Scientist: An arginine stands out on one helix of this site, with a glutamate one turn away. The target is an antibiotic biosynthesis monooxygenase from Gammaproteobacteria: MITRIRQGRTRPGQAGEYEPLLLEHVFPEIAARALSGWLGYELLRRERSHEVEFVTIMHFDDQAALHTFDHLDGSAEGVPPEARTLLAHFDSLSSHYRTVAVRAGGHTT

The starting binder is a nanobody of 122 residues: QWQLVESGGGLVQAGGSLRLSCTASGFLLSGYAMGWYRQTAGNEREWVAAIYISGYTAYADSVKGRFTISRDNAKNTVYLQMNSLKPEDTAVYYCAASELLYIRSPSDYQYWGQGTPVTVSS

A model of the two together, with the target as the first chain:
């Protein structure tokens, strides 16, 4: 399993536009492609002093699935033009990890 | 072999309306993000609107509220409804199809139509 991570930061006033753009446009468009080996996403949010931080995490079966996604994403910023204007900062490249272990929490049964 | 064919262009007075159509053959539009571009002589192509596979639509600021992009997958056709036309909207209009998730520039489109001219007189 491969984990792809990307960070972006907005000002608080821009987060209200950015979060729905991801949830209502960006991720639905990826899902609509029905890519083989794309396992889904997580979207993380953290308030900071002057910015709102978003982390997008995607999971892929293997490197081949990730390469298929990267081809559709294009070589560039991986951020749609609409989102780019809302970001004060974003990663120019995503970070990719081989997922070594995943464990479901079992604190309640 | 693929083809995109635009139609519906013509001459219209300012304040009028036109509906452009773009029909594909040789491939299914349902698998692509679709865009409309326009070009005046001596200038680069200007993005007008996009419709994504999910149904999300986006517009250039200059046309927001006046133009509407839509898609009919059963007819393999994308439309641009242009209302409240201005002389500044005079251009050759192109439709285009992209395999990519994010549409940033004309180089992101793999399929282009031949264009349909639109003239808006004052």
């Amino acid at each position: 399993m491969i984990t792809r991570i990307r960070q972006g930061r907005t000002r608080p006033g821009q987060a209200g536009e950015y979060e729905p753009l991801l949830l209502e446009h960006v991720f639905p468009e990826i899902a609509a492609r029905a890519l083989s080996g794309w396992l889904g996403y997580e979207l993380l949010r953290r308030e900071r002093s002057h910015e709102v931080e978003f982390v997008t995490i995607m999971h892929f079966d293997d490197q081949a699935a990730l390469h298929t996604f990267d081809h559709l994403d294009g070589s560039a910023e991986g951020v749609p033009p609409e989102a780019r204007t809302l970001l004060a900062h974003f990663d120019s490249l995503s970070s990719h990890y081989r997922t070594v272990a995943v464990r479901a929490g079992g604190h309640t049964t | 072999q693929w083809q995109l064919v635009e139609s519906g262009g013509g001459l219209v007075q300012a304040g009028g309306s036109l509906r452009l159509s773009c029909t594909a053959s040789g491939f299914l539009l349902s698998g692509y993000a679709m865009g409309w571009y326009r070009q005046t002589a001596g200038n680069e192509r200007e993005w007008v609107a996009a419709i994504y596979i999910s149904g999300y639509t986006a517009y250039a600021d200059s046309v927001k509220g006046r133009f509407t992009i839509s898609r009919d997958n059963a007819k393999n056709t994308v439309y641009l409804q242009m209302n409240s036309l201005k002389p500044e909207d005079t251009a050759v209009y192109y439709c285009a199809a992209s395999e990519l998730l994010y549409i940033r520039s004309p180089s992101d489109y793999q399929y282009w139509g031949q264009g349909t001219p639109v003239t808006v007189s004052s």

How do the two meet?

Colleague: Structures and outcomes here are all computed, and no experiment backs them. Numbering is sequential along each chain, rather than by an antibody scheme. That arginine, target R33, hydrogen-bonds to the backbone of E99 and L100 in the binder's CDR3 loop. The glutamate, target E29, hydrogen-bonds to S54 and the backbone of I53 in the binder's CDR2.

Scientist: Tell me whether the binder mutation E99->V affects binding.

Colleague: It seems to: predicted binding weakens, so the start remains the baseline. E99 meets target R33 through its backbone, and the valine variant has no reliable pose. A branched side chain may distort that backbone, or the lost negative charge may matter near the arginine.

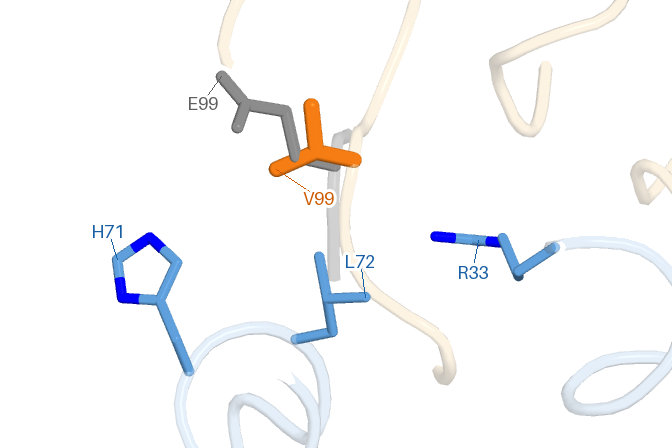
E99->V beside target R33, H71 and L72, with the old side chain gray, the new one orange and target residues blue. Only one of the repeated predictions is pictured each time, with dashes for its possible hydrogen bonds; the description keeps to bonds found in a majority of the models.

Scientist: Would swapping the baseline for the L101->W variant improve our hit?

Colleague: No, it is a large predicted setback. Binder L101 nestles among target E29, I30, R33, F69, L72 and D73, with a backbone hydrogen bond to L72. The variant finds no convincing placement, probably because tryptophan is too bulky for that pocket.

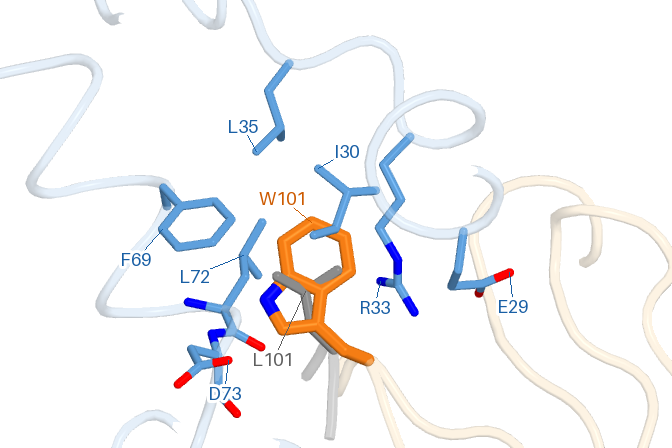
L101->W among target I30, R33, F69 and L72.

Scientist: How does binding shift, if at all, with Y102->F?

Colleague: It shifts upward in the prediction, and this variant becomes the baseline. The CDR3 ring keeps target V26, G78 and P80, leaves D73, and gains H25 and E29. Binder R104 also gains a hydrogen bond to the backbone of target V79. Without its hydroxyl, the ring may settle more easily into partly nonpolar surroundings.

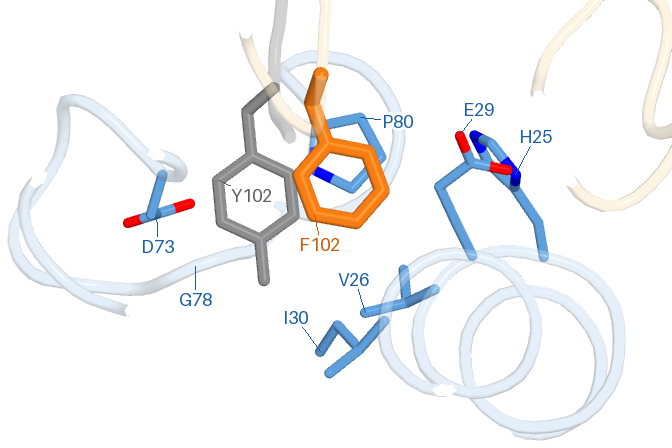
Y102->F with target H25, V26, E29, D73 and P80.

Scientist: Does L101->V affect binding?

Colleague: It seems to: modelled binding weakens sharply. Leucine reaches target I30, F69 and L72, while the valine variant has no dependable pose. Since larger and smaller replacements both fare badly, the pocket appears to suit leucine's length and shape.

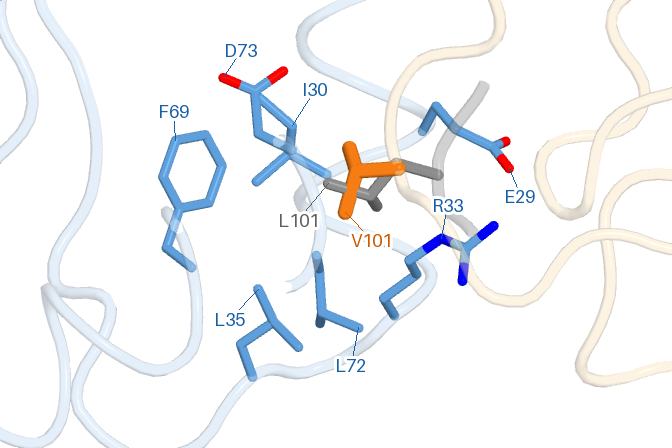
L101->V among target I30, R33, F69 and L72.

Scientist: Would Y52->H be an improvement on the baseline?

Colleague: No, a major setback is predicted. In CDR2, Y52 lies against target H25 and E29, and histidine leaves the binder's placement uncertain. Its smaller, more polar ring may cover that helix face poorly.

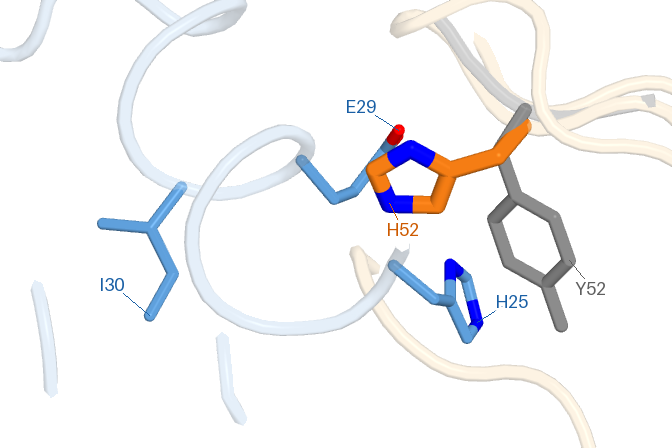
Y52->H, laid onto the earlier design's pose, beside target H25, E29 and I30.

Scientist: Which way, if any, does binding move with Y56->R?

Colleague: Steeply downward, as computed. Binder Y56, also in CDR2, rests on target H25, and no trustworthy pose emerges with arginine. A flexible, charged chain may be a poor substitute for an aromatic ring there.

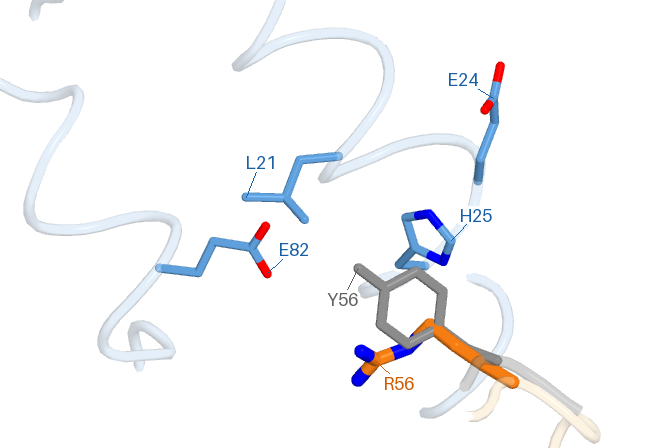
Y56->R near target L21, E24, H25 and E82.

Scientist: Tell me whether L100->T makes a difference.

Colleague: It seems to: predicted binding weakens. Threonine keeps the backbone hydrogen bond to target R33 but loses leucine's contact with target L72, which suggests that this nonpolar contact is useful.

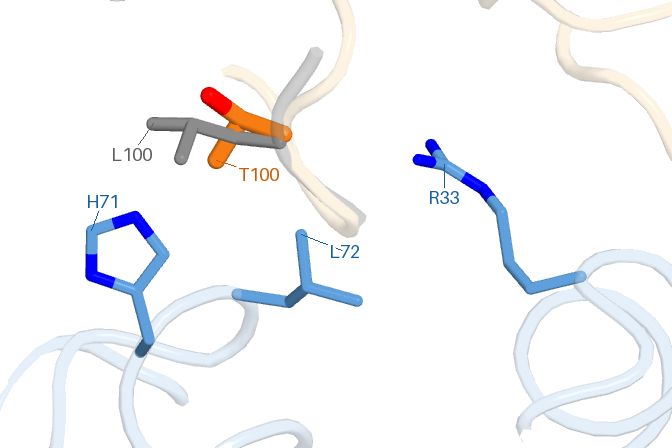
L100->T beside target R33, H71 and L72.

Scientist: Would trading the baseline for I53->V help?

Colleague: Yes, it is a predicted improvement, and the baseline becomes I53->V/Y102->F. Both residues touch target A32 and R33 and hydrogen-bond through the backbone to target E29. Valine is one carbon smaller, but the contacts don't explain the gain.

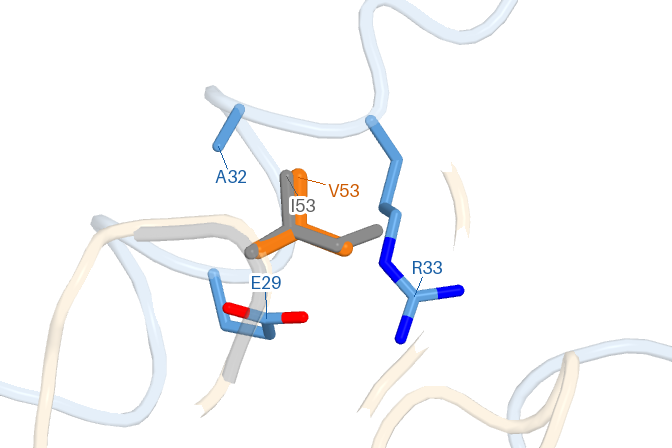
I53->V beside target E29, A32 and R33.

Scientist: On this baseline, how does binding shift with Y56->R?

Colleague: It shifts downward in the prediction. This time arginine keeps tyrosine's contact with target H25 and adds a hydrogen bond to it. That bond apparently doesn't make up for the ring, so tyrosine stays.

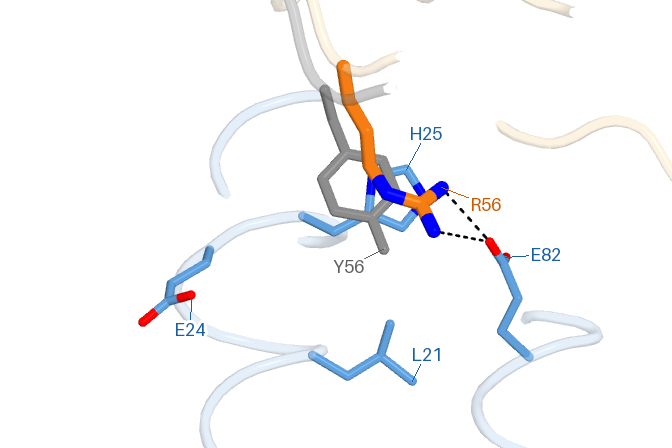
Y56->R with target L21, E24, H25 and E82.

Scientist: Does Y56->N change binding?

Colleague: It seems to: expected binding weakens greatly. Where tyrosine leans on target H25, asparagine yields no settled pose. A short polar amide probably offers too little surface to the histidine.

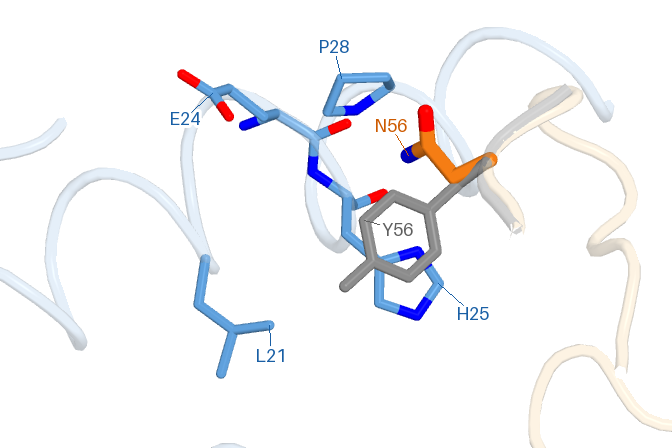
Y56->N, laid onto the earlier design's pose, near target L21, E24, H25 and P28.

Scientist: Would the A58->S variant improve our hit?

Colleague: No, it is predicted to be a lateral change, and alanine stays. Neither residue at this CDR2 position makes steady contact with the target, so the added hydroxyl seems to have no partner.

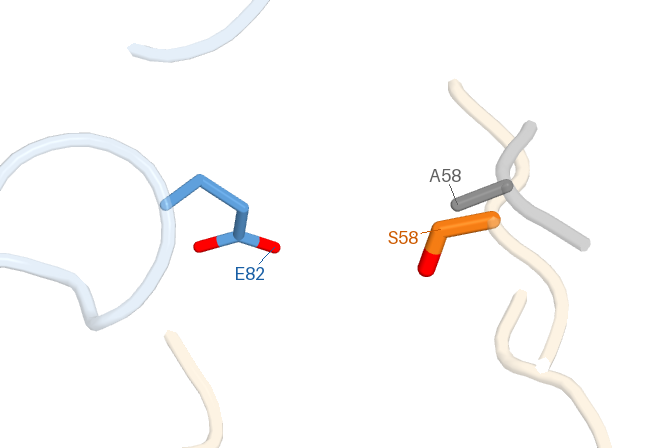
A58->S with target E82.

Scientist: What shift, if any, comes with V53->Y?

Colleague: A large downward one in modelled binding. Tyrosine keeps valine's contacts with target E29, A32 and R33. However, binder S54 loses target P28, and binder R104 moves from target P81 to G78 and V79. The bulky ring may nudge the whole binder out of position.

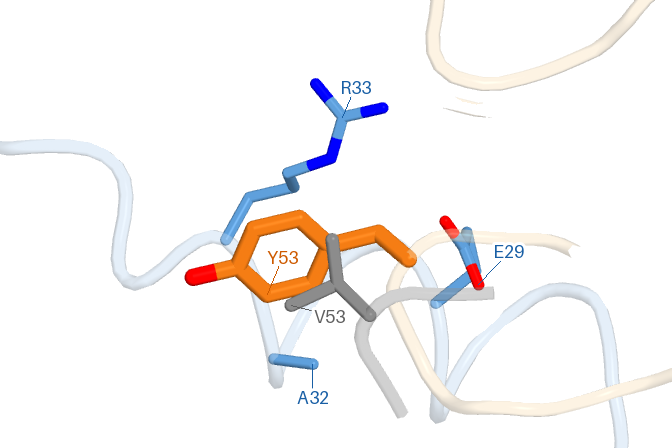
V53->Y beside target E29, A32 and R33.

Scientist: Tell me whether L100->T affects the current baseline.

Colleague: It seems to: computed binding weakens here too. The backbone bond to target R33 survives, but the contact with target L72 goes, as does a salt bridge between binder R104 and target D73.

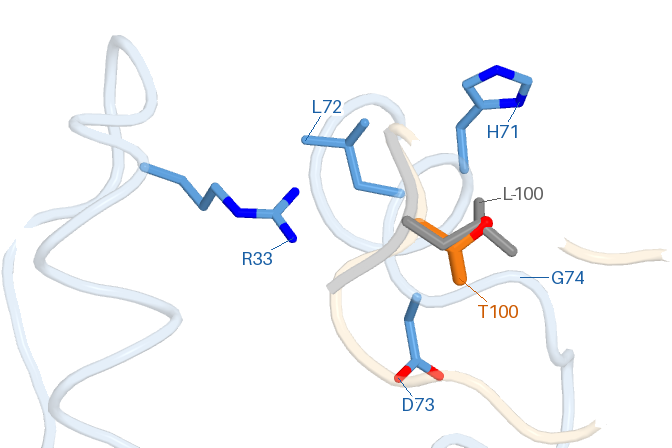
L100->T near target R33, L72, D73 and G74.

Scientist: Would L100->G do better than the baseline?

Colleague: No, it is a predicted setback. Like threonine, glycine keeps the bond to target R33 and loses target L72. Together they suggest that this position needs a nonpolar side chain with enough reach.

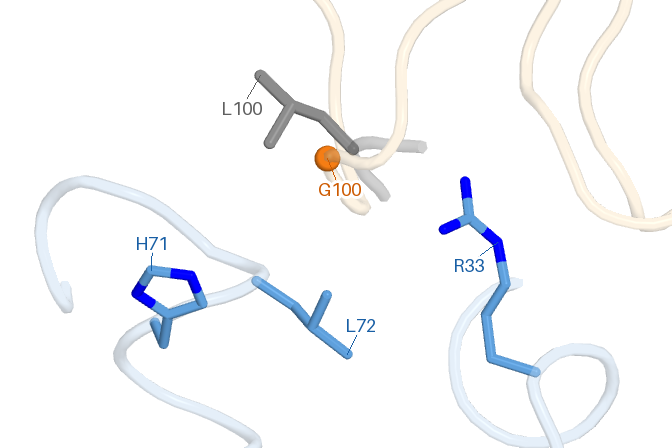
L100->G beside target R33, H71 and L72.

Scientist: How does binding respond to R104->N?

Colleague: It doesn't shift appreciably in the prediction. In CDR3, R104 forms a salt bridge with target D73, hydrogen-bonds to that residue's backbone, and touches target S75 and P81. Asparagine only grazes the area, while binder L100 gains target G74. The arginine's bonds appear dispensable, or else compensated.

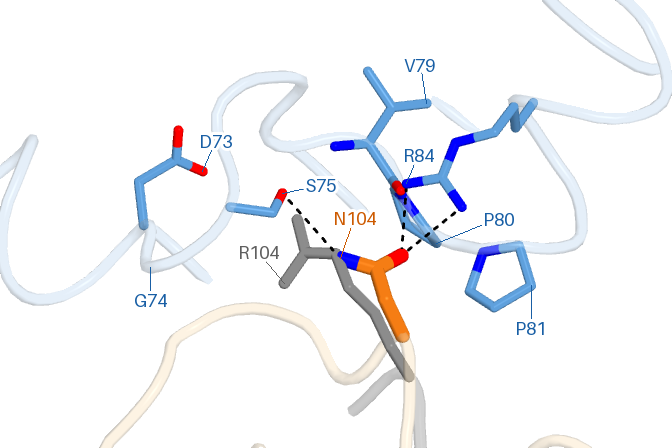
R104->N near target D73, S75, V79, P80, P81 and R84.

Scientist: Does R104->S affect binding?

Colleague: It doesn't appear to, as modelled, so the baseline keeps arginine. Of the old partners, serine retains only target P81, and binder L100 again picks up target G74. An exposed salt bridge often adds little, because water already satisfies both charges.

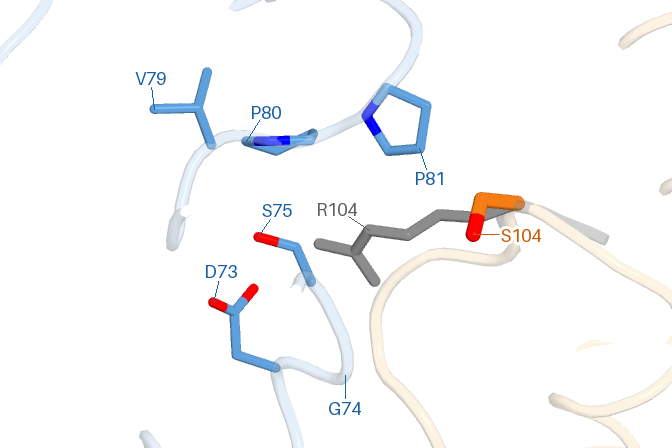
R104->S near target D73, G74, S75 and P81.

Scientist: Would switching to Y56->F improve our hit?

Colleague: No, the prediction is a lateral change, and tyrosine remains. Phenylalanine rests on target H25 just as tyrosine does. Set beside arginine and asparagine, this implies that the ring matters more than the hydroxyl.

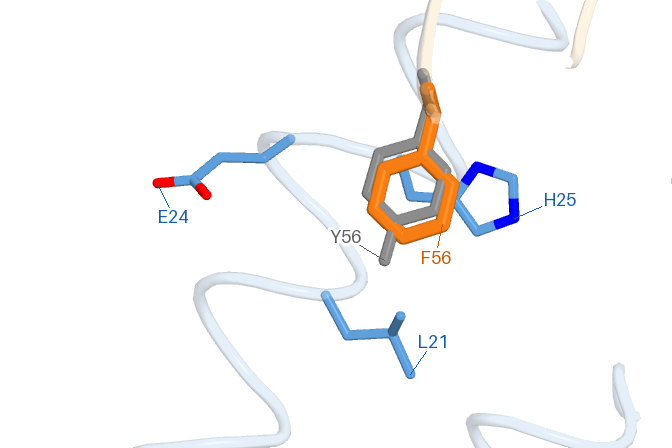
Y56->F beside target L21, E24 and H25.

Scientist: How does binding shift, if at all, with I103->G?

Colleague: Predicted binding shifts upward, and the mutation joins the baseline. In CDR3, isoleucine only brushes target P81, and glycine only skims target D73 and G74. Elsewhere, binder Y52 gains a hydrogen bond to target E82, binder A58 meets that same glutamate, and binder Y56 reaches target L21. Binder R104 gives up its bonds to target D73. Glycine's flexibility may let the loop relax and CDR2 sit closer.

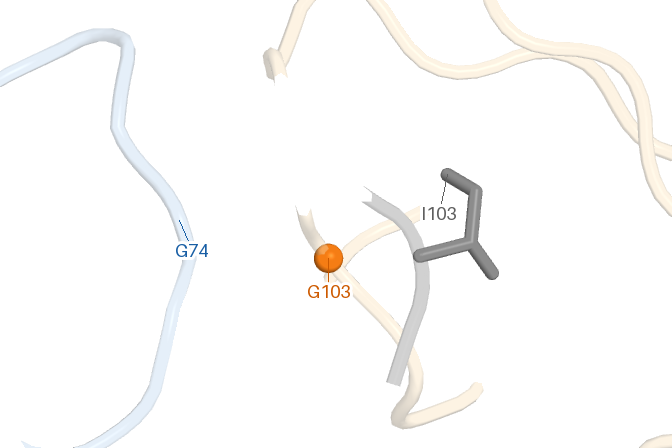
I103->G with target G74.

Scientist: Tell me whether V53->Y affects binding with that glycine in place.

Colleague: It seems to: predicted binding falls steeply, so valine stays. Tyrosine keeps target A32, R33 and the backbone bond to E29, but no longer presses against that glutamate. Binder S54 trades its packing on target P28 for E29, binder Y56 loses target L21, and binder F102 loses target H25. Again, bulk here seems to disturb the wider interface.

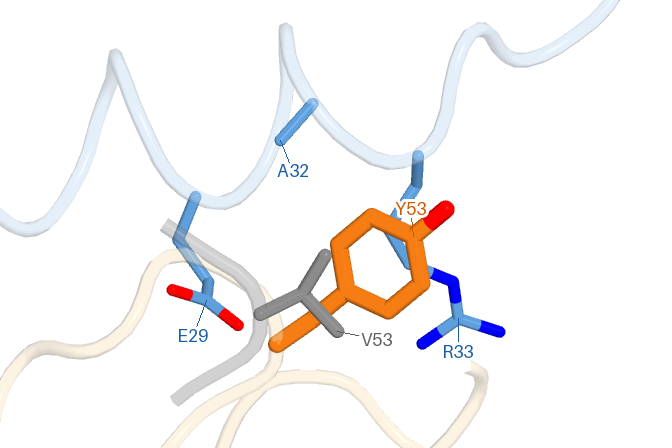
V53->Y with target E29, A32 and R33.

Scientist: Which design ranks best overall?

Colleague: I53->V/Y102->F/I103->G, which has a confidently modelled interface and is predicted to bind far better than the start: QWQLVESGGGLVQAGGSLRLSCTASGFLLSGYAMGWYRQTAGNEREWVAAIYVSGYTAYADSVKGRFTISRDNAKNTVYLQMNSLKPEDTAVYYCAASELLFGRSPSDYQYWGQGTPVTVSS

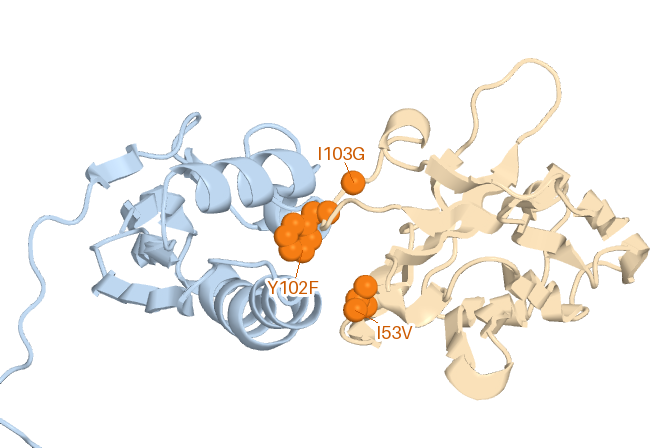
The final complex, with the target pale blue, the binder pale orange and the I53->V/Y102->F/I103->G positions as orange spheres.

Scientist: What does this target want from a binder?

Colleague: The predictions favor closely fitted nonpolar side chains around backbone hydrogen bonds to target E29, R33, L72 and D73. In CDR3, that means leucine at 101 for the pocket lined by target I30, F69 and L72, and leucine at 100 against target L72. Phenylalanine suits 102, between target V26 and P80, with glycine beside it at 103.

In CDR2, they favor tyrosine at 52 against target H25, E29 and E82, compact valine at 53, and either tyrosine or phenylalanine at 56 over target H25. Binder S54 hydrogen-bonds to target E29, though no variant tests it. Binder position 58 tolerates serine, and 104 tolerates asparagine or serine, at least before glycine enters at 103.

The changes to avoid in the binder, by these predictions, are valine at 99, shortening 100, resizing 101, histidine at 52, a bulky ring at 53, and a charged or small polar side chain in place of the ring at 56.